A lone histidine lies among the hydrophobic and charged side chains of the site on this target, a helix-turn-helix type 11 domain-containing protein from Psychromonas. The binder is a nanobody that meets the site with all three of its CDR loops.

Target sequence: MPISRTKTSFYRRLLLAHFIDNGINTVPKIMDEIDIPRRTAQDSIASLKDLDIVCSFKGALKDGEYIIESWGGISKGWVADNIDSMKSQLGY

Starting nanobody: QVQLVESGGGLVQPGRSLRLSCAASGYTFPGYRRAWYRQAPGKQRELVASINGVGTTKYADSVKGRFTISRDNGKNTVYLQMNSLKPEDTAVYYCNVRYDKYWGQGTQVTVSS

The predicted pose of the binder on its target:
């Protein structure tokens, strides 16, 4: 059964939050990691707040980095344990 | 505590081949971007080859067609096959994970007559 668009959006946001929490924390690094367009990376980061994940940007626009301040109700341990499965289901 | 251990360096004659290996331990996500950099004496460290989380490879122009990066996720190991070696390839070769975050100790490659 193909993965729904709702699940795809959810998993991509979790994957990017996981990347940010693990040092892949700029748009160029994220784009280089999984070959996604800049707009897709930016939109996914901007939508983390819809999951109650608090993500902030620190530093100058060209040289700044994202930081995950809070995972809200999302278990980051579960995300880490399932990250390979999520990547695979996203086609990455 | 991620550890990266390079191996396979040595002294070889021009035109010969070497295969470098980089084994990672303590690293739980083997599908992340892996890279090889090199640093010759008196020069800045430069990217040689990378393979990202979806398998896309990139190479420095100076090594295209001669070097091949690959990985074995089951062994958490990345390789650099270096063919047609030139004296200009002489350097310490470092493997890298997560851009600036994790580096190995380096392995010396010397290409000399």
């Amino acid at each position: 059964m193909p993965i729904s668009r709702t699940k795809t959006s959810f998993y991509r946001r979790l994957l990017l939050a996981h990347f940010i929490d693990n040092g892949i924390n700029t748009v160029p690094k994220i784009m280089d990691e999984i070959d996604i367009p800049r707009r897709t990376a930016q939109d996914s980061i901007a939508s983390l707040k819809d999951l109650d994940i608090v993500c902030s940007f620190k530093g100058a626009l060209k040289d700044g980095e994202y930081i995950i301040e809070s995972w809200g109700g999302i278990s980051k341990g579960w995300v880490a344990d399932n990250i390979d499965s999520m990547k695979s289901q996203l086609g990455y | 505590q991620v550890q990266l251990v390079e191996s396979g360096g040595g002294l070889v004659q021009p035109g010969r081949s070497l295969r470098l290996s980089c084994a990672a331990s303590g690293y739980t996500f083997p599908g992340y971007r892996r890279a090889w950099y090199r640093q010759a004496p008196g020069k800045q460290r430069e990217l040689v080859a990378s393979i990202n989380g979806v398998g896309t490879t990139k190479y420095a122009d100076s090594v295209k067609g001669r070097f091949t990066i690959s990985r074995d996720n089951g062994k958490n190991t990345v390789y650099l096959q270096m063919n047609s070696l030139k004296p200009e390839d002489t350097a310490v070769y470092y493997c890298n994970v997560r851009y600036d975050k994790y580096w190995g100790q380096g392995t010396q490659v010397t290409v000399s007559s």

Nothing here is measured in a lab: both the structures and the effect of each mutation are computed predictions. Residues are numbered sequentially along each chain, not by an antibody scheme. Each trial mutates the parent, meaning the best nanobody so far, and only mutations described as kept carry forward.

## Trial 1: Asn52

What happens on changing asparagine 52 to aspartate in CDR2? The mutation is expected to reduce affinity sharply. Asn52 lies against the target's Glu33 and hydrogen bonds to its Asp35 and the backbone of its Asp32. The variant cannot be placed reliably, probably because aspartate removes a hydrogen bond donor and brings negative charge to an acidic patch.

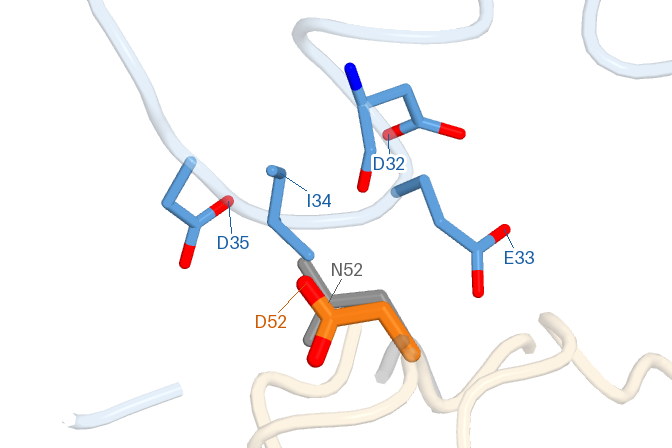
Asparagine 52 (gray) to aspartate (orange), overlaid on the parent's pose, with the target's Asp32, Glu33, Ile34 and Asp35 in blue. Dashes in these pictures mark polar contacts in a single prediction; the discussion ignores those that don't recur across predictions.

## Trial 2: Tyr32

How does tyrosine 32 to phenylalanine in CDR1 fare? It is expected to leave affinity about the same. The tyrosine hydrogen bonds to the target's His18 and touches its Phe19 and Ile24. Phenylalanine gives up that bond but rests against His18, Phe19 and Asn22, suggesting that the hydroxyl is dispensable.

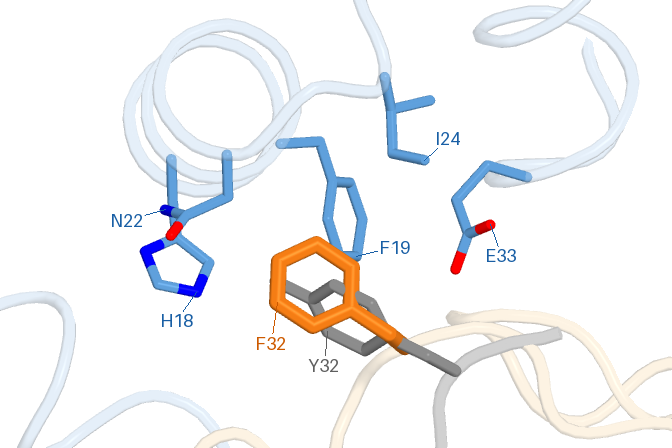
Tyrosine 32 to phenylalanine, with the target's His18, Phe19, Asn22 and Ile24.

## Trial 3: Pro30

What does proline 30 to alanine do in CDR1? This change is expected to reduce affinity. Pro30 has no lasting contact with the target, and the variant's pose is uncertain, so contacts offer no explanation. Proline's rigidity may help shape the loop.

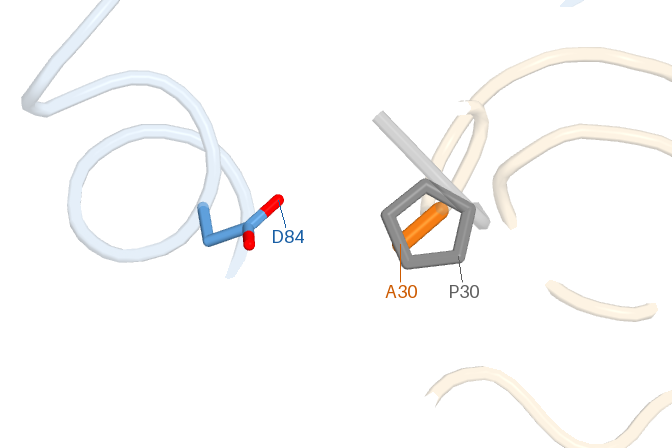
Proline 30 to alanine, with the target's Asp84.

## Trial 4: Tyr99

What follows from tyrosine 99 to arginine in CDR3? A large reduction in affinity is expected. Tyr99 lies across the target's Ile24 and Lys29, hydrogen bonding to its Asp32 and the Lys29 backbone. No dependable pose emerges with arginine, which may miss the ring's packing and be repelled by the lysine.

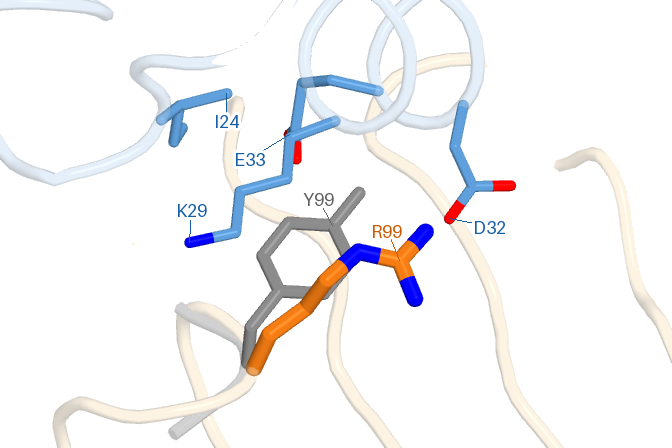
Tyrosine 99 to arginine, overlaid on the parent's pose, with the target's Ile24, Lys29 and Asp32.

## Trial 5: Gly53

Which way does glycine 53 to asparagine in CDR2 go? It is expected to reduce affinity. Gly53 uses its backbone to hydrogen bond with the target's Lys87 and the backbone of its Glu33. The variant's placement is unclear, but a polar amide may be a poor match for the target's nearby Ile34 and Tyr92.

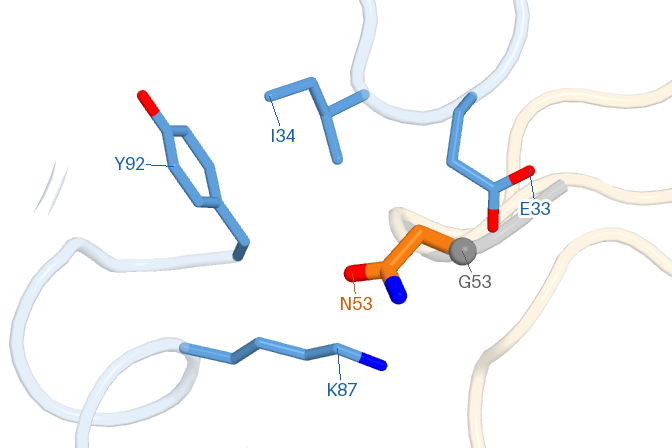
Glycine 53 to asparagine, with the target's Glu33, Ile34, Lys87 and Tyr92.

## Trial 6: Arg98

What is the effect of arginine 98 to leucine in CDR3? Little change in affinity is expected. Arg98 touches and hydrogen bonds to the target's Asn22, whereas leucine leans on its Ile24. The binder's Gly53 also loses its bond to the target's Lys87, so gains and losses may roughly cancel.

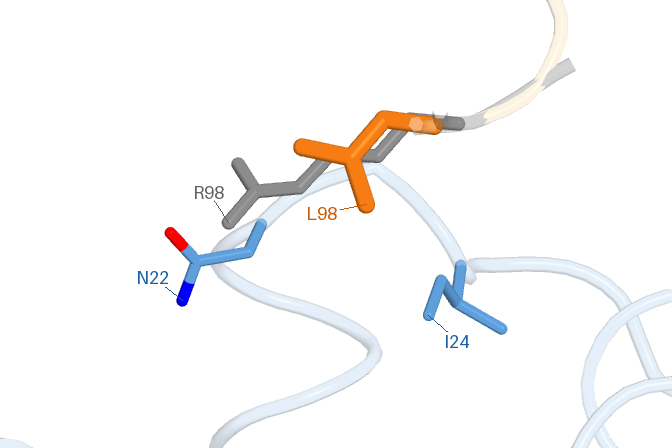
Arginine 98 to leucine, with the target's Asn22 and Ile24.

## Trial 7: Phe29

How does the design respond to phenylalanine 29 to arginine in CDR1? The mutation is expected to reduce affinity. Phe29 sits against the target's His18 and Ile83, while the arginine variant finds no convincing pose. A flexible, charged chain is probably a poor substitute for the ring on that surface.

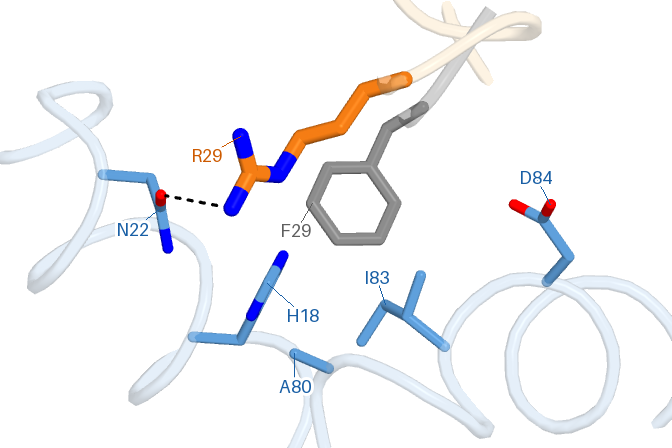
Phenylalanine 29 to arginine, with the target's His18, Ile83 and Asp84.

## Trial 8: Tyr32

What about tyrosine 32 to glutamine? Reduced affinity is expected. The ring that meets the target's His18, Phe19 and Ile24 is gone, and the modelled complex becomes uncertain. Glutamine can still form hydrogen bonds, so lost aromatic packing is the likelier cause.

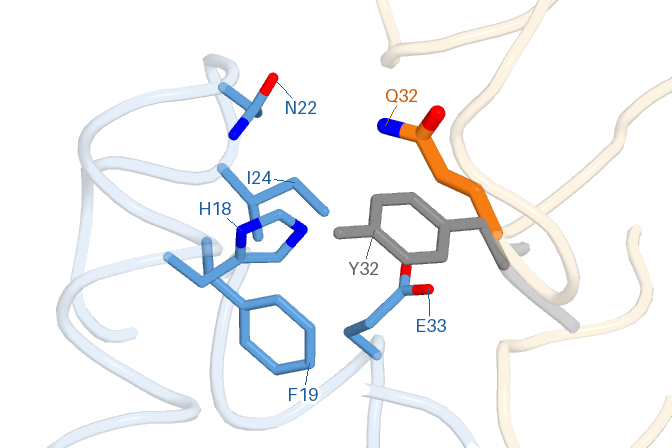
Tyrosine 32 to glutamine, with the target's His18, Phe19 and Ile24.

## Trial 9: Thr56

What comes of threonine 56 to tyrosine in CDR2? It is expected to reduce affinity greatly. Thr56 hydrogen bonds to the target's Asp35, and the variant has no trustworthy pose. Tyrosine also carries a hydroxyl, but probably holds it too far from the backbone to preserve the bond.

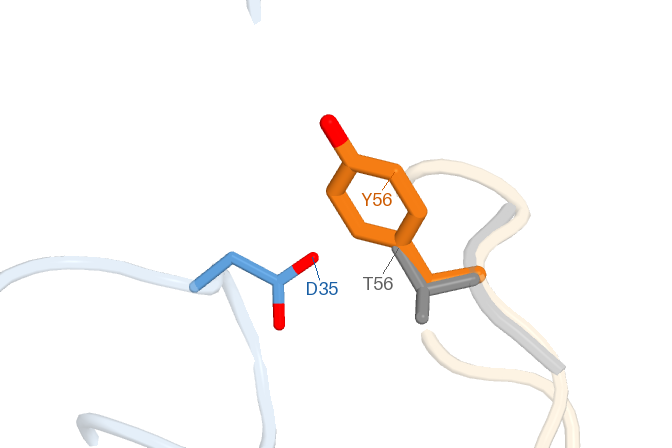
Threonine 56 to tyrosine, overlaid on the parent's pose, with the target's Asp35.

## Trial 10: Asn52

How does asparagine 52 to arginine turn out? This mutation is expected to reduce affinity. A positive charge might seem to suit the target's Asp32, Glu33 and Asp35, yet the variant cannot be positioned with confidence. Asparagine's short-range hydrogen bonds seem to matter more than opposite charge.

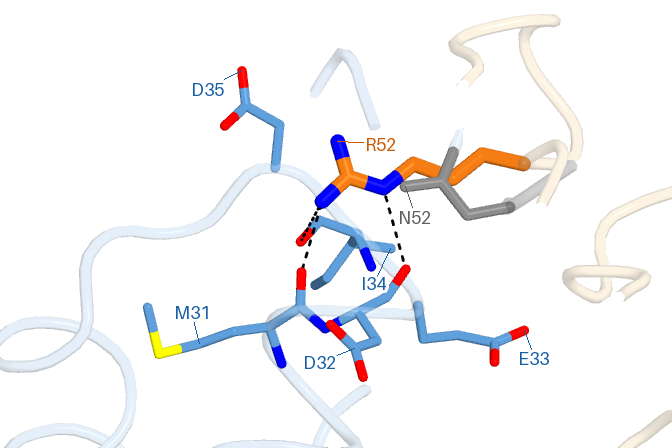
Asparagine 52 to arginine, with the target's Asp32, Glu33 and Asp35.

## Trial 11: Phe29

What does phenylalanine 29 to tyrosine do? It is expected to enhance affinity, and it is kept. The ring leaves the target's His18 but stays on its Ile83, now also touching Asp84 and hydrogen bonding to Asp84 and Lys87. These bonds, made possible by the hydroxyl, appear to outweigh the loss of the one between the binder's Gly31 backbone and the target's Lys87.

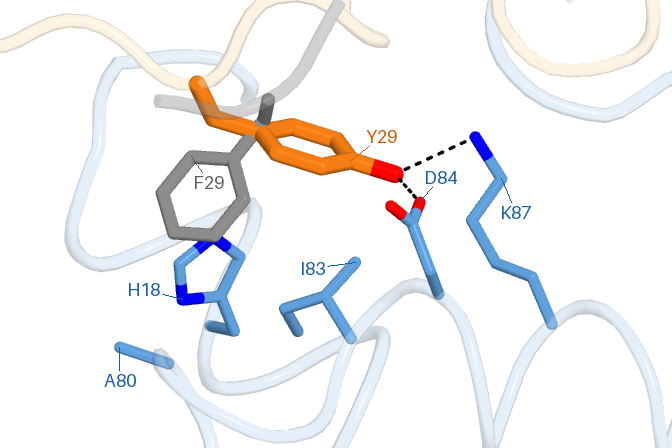
Phenylalanine 29 to tyrosine, with the target's His18, Ile83, Asp84 and Lys87.

## Trial 12: Gly31

Where does glycine 31 to phenylalanine in CDR1 lead? A reduction in affinity is expected. Gly31 only grazes the target's Glu33 and Lys87, while phenylalanine presses against its Leu15, Phe19, Ile83 and Lys87. However, the binder's Tyr29 picks up contact with the target's His18 and loses its bonds to Asp84 and Lys87. The new packing may cost more at this neighbour than it gains.

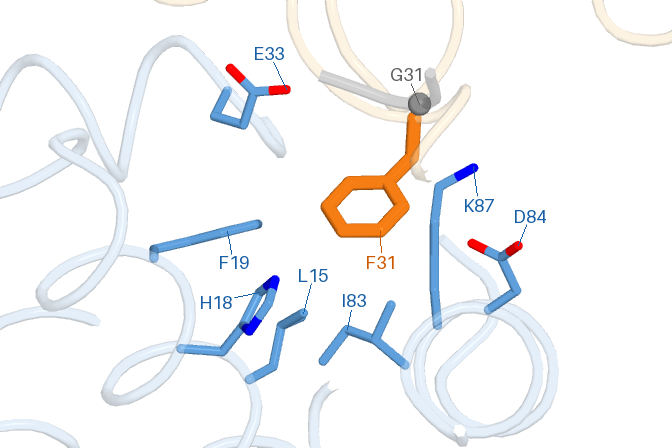
Glycine 31 to phenylalanine, with the target's Leu15, Phe19, Ile83 and Lys87.

## Trial 13: Asn52

What happens with asparagine 52 to glutamine? The change is expected to reduce affinity severely, and no reliable pose is found. Glutamine retains the amide, but its extra carbon probably puts that group out of register with the target's Asp35 and Asp32 backbone.

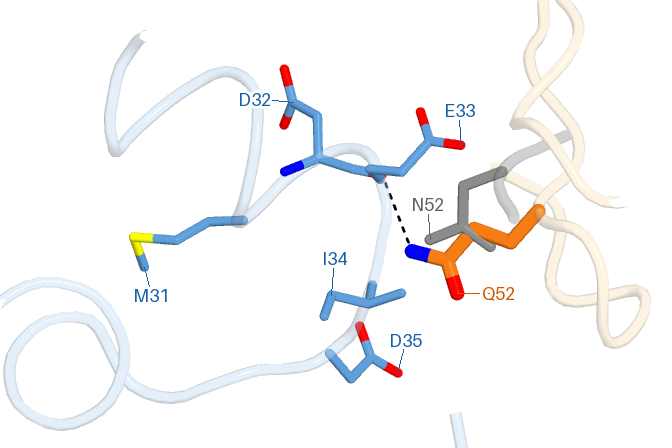
Asparagine 52 to glutamine, with the target's Asp32, Glu33 and Asp35.

## Trial 14: Gly53

How does glycine 53 to tryptophan fare? Enhanced affinity is expected, and the mutation is kept. Tryptophan preserves the backbone bonds to the target's Glu33 and Lys87 while nestling among its Leu15, Phe19, Glu33, Ile34, Ile83, Lys87 and Tyr92. Filling this largely hydrophobic pocket probably explains the gain.

Elsewhere, the binder's Asn52 gains a hydrogen bond to the target's Glu33 backbone. The binder's Tyr29 loses its bond to the target's Lys87, and Arg98 loses its bond to the side chain of the target's Asn22.

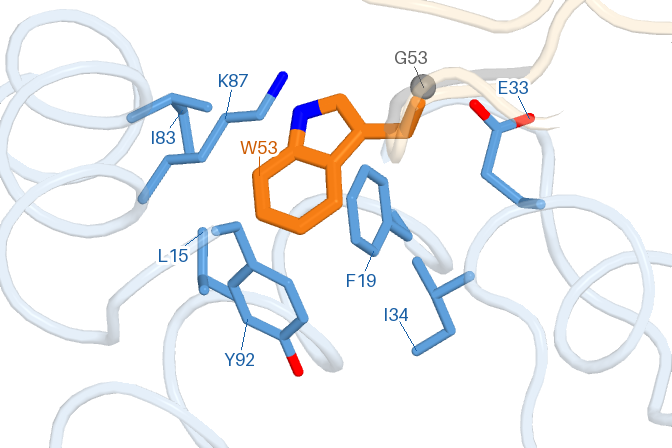
Glycine 53 to tryptophan, with the target's Leu15, Phe19, Ile34, Ile83 and Tyr92.

## Trial 15: Tyr99

What is the result of tyrosine 99 to threonine? It is expected to reduce affinity. Tyrosine reaches the target's Ile24, Lys29 and Asp32, but threonine, apparently too short, makes no consistent contact. The binder also loses the salt bridge from its Arg33 to the target's Asp32, and the packing of its Arg98 against the target's Asn22.

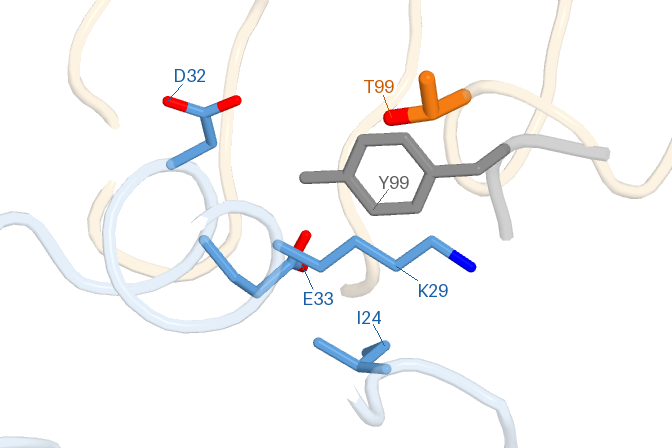
Tyrosine 99 to threonine, with the target's Ile24, Lys29 and Asp32.

## Trial 16: Trp53

What follows from tryptophan 53 to isoleucine? A steep reduction in affinity is expected. Isoleucine retains the backbone hydrogen bonds and still meets the target's Phe19, Glu33, Ile34 and Lys87, but falls short of its Leu15, Ile83 and Tyr92. The pocket seems to need size as well as hydrophobicity.

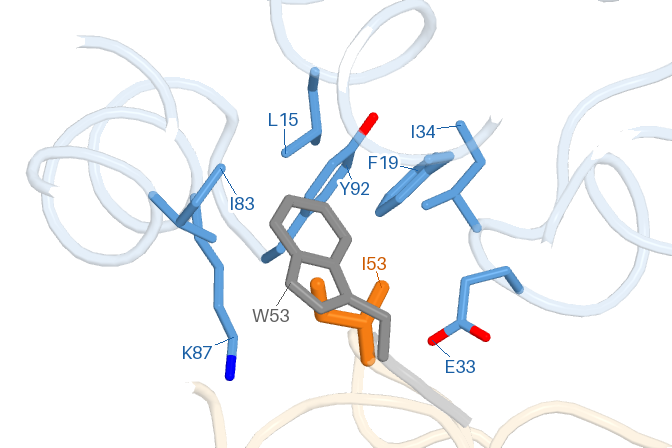
Tryptophan 53 to isoleucine, with the target's Leu15, Phe19, Ile34, Ile83 and Tyr92.

## Trial 17: Arg98

What does arginine 98 to leucine do in a parent carrying Tyr29 and Trp53? Here it is expected to enhance affinity, and it is kept. As in trial 6, leucine trades contact with the target's Asn22 for contact with its Ile24. In this parent, though, arginine has already lost its bond to the Asn22 side chain, so there may be less to give up.

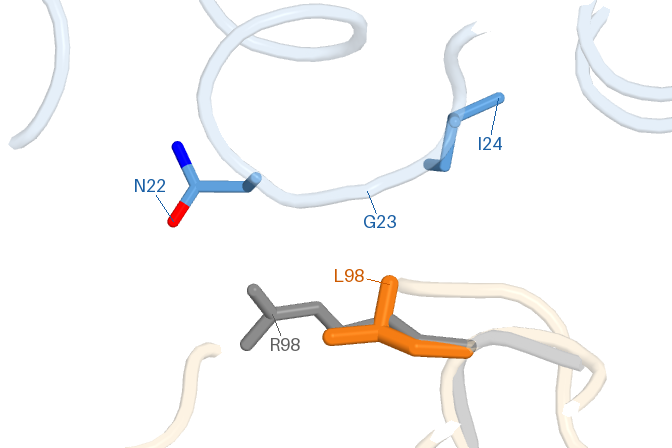
Arginine 98 to leucine, with the target's Asn22, Gly23 and Ile24.

## Trial 18: Tyr29

Which way does tyrosine 29 to histidine go? The mutation is expected to reduce affinity. Tyrosine rests on the target's Ile83 and Asp84 and hydrogen bonds to the latter, whereas the smaller histidine merely brushes its His18.

The effect appears to spread to CDR3. The binder's Leu98 leaves the target's Ile24, its Tyr99 loses a hydrogen bond to the target's Asp32, and its Asp100 loses a salt bridge to the target's Lys29.

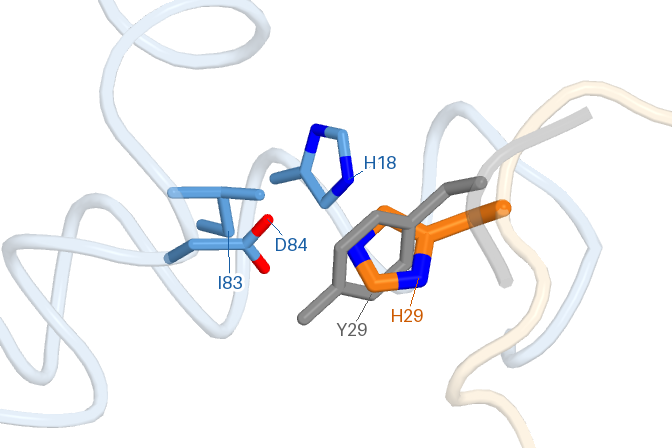
Tyrosine 29 to histidine, with the target's His18, Ile83 and Asp84.

## Trial 19: Tyr32

How does tyrosine 32 to serine turn out? It is expected to reduce affinity. Tyrosine hydrogen bonds to the target's His18 and lies against its His18, Phe19, Asn22 and Ile24, while serine only skims its Ile24 and Glu33. The binder's Tyr29 and Trp53 also lose touch with the target's Asp84 and Ile83, respectively, suggesting that the ring helps seat its neighbours.

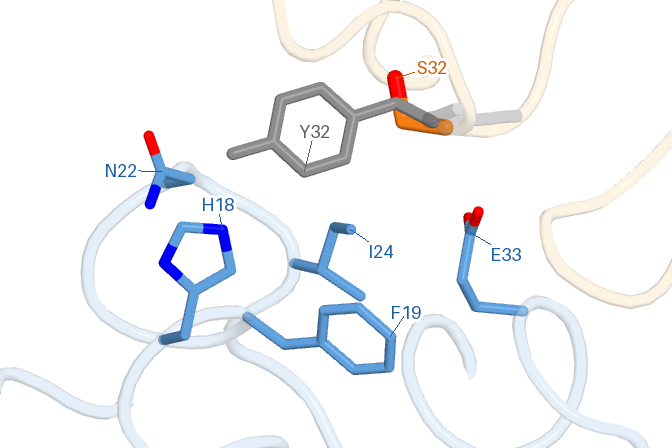
Tyrosine 32 to serine, with the target's His18, Phe19, Asn22, Ile24 and Glu33.

## What the target wants

The best design combines phenylalanine 29 to tyrosine, glycine 53 to tryptophan and arginine 98 to leucine. Together they are expected to enhance affinity greatly over the start, and the interface is predicted with confidence.

Final nanobody: QVQLVESGGGLVQPGRSLRLSCAASGYTYPGYRRAWYRQAPGKQRELVASINWVGTTKYADSVKGRFTISRDNGKNTVYLQMNSLKPEDTAVYYCNVLYDKYWGQGTQVTVSS

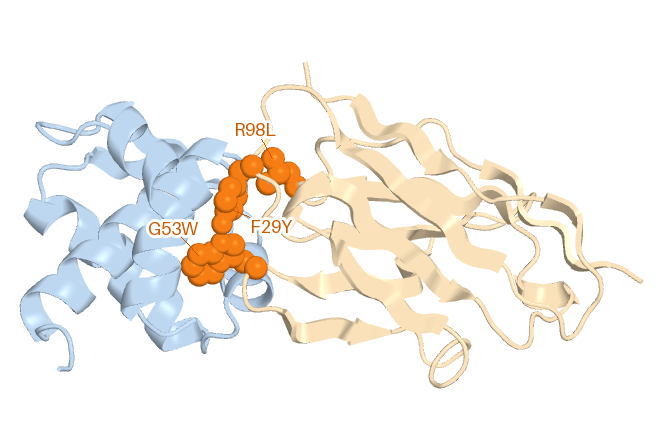
The whole final complex, with the target in pale blue, the binder in pale orange and the side chains that differ from the start as orange spheres.

The predictions favor large aromatic side chains at the heart of the interface. Binder position 53 does best with tryptophan, which spans the pocket lined by the target's Leu15, Phe19, Ile34, Ile83 and Tyr92. Tyrosine suits binder positions 29 and 99, where it pairs ring packing with hydrogen bonds to the target's Asp84 and Asp32, respectively. Binder position 32 calls for a ring against the target's His18 and Phe19, with the hydroxyl apparently optional. Leucine at binder position 98, beside the target's Ile24, is favored once Tyr29 and Trp53 are present.

Along the target's acidic stretch from Asp32 to Asp35, the predictions favor short hydrogen bond donors, namely the binder's Asn52 and Thr56. The binder's Arg33 and Lys58 add salt bridges there, though no trial tests them.

In the binder, the predictions argue against changing the length or charge of Asn52, putting a bulky ring at 31 or 56, and swapping Pro30 for alanine. They also disfavor asparagine or isoleucine at 53, and arginine or smaller polar side chains in place of the interface rings.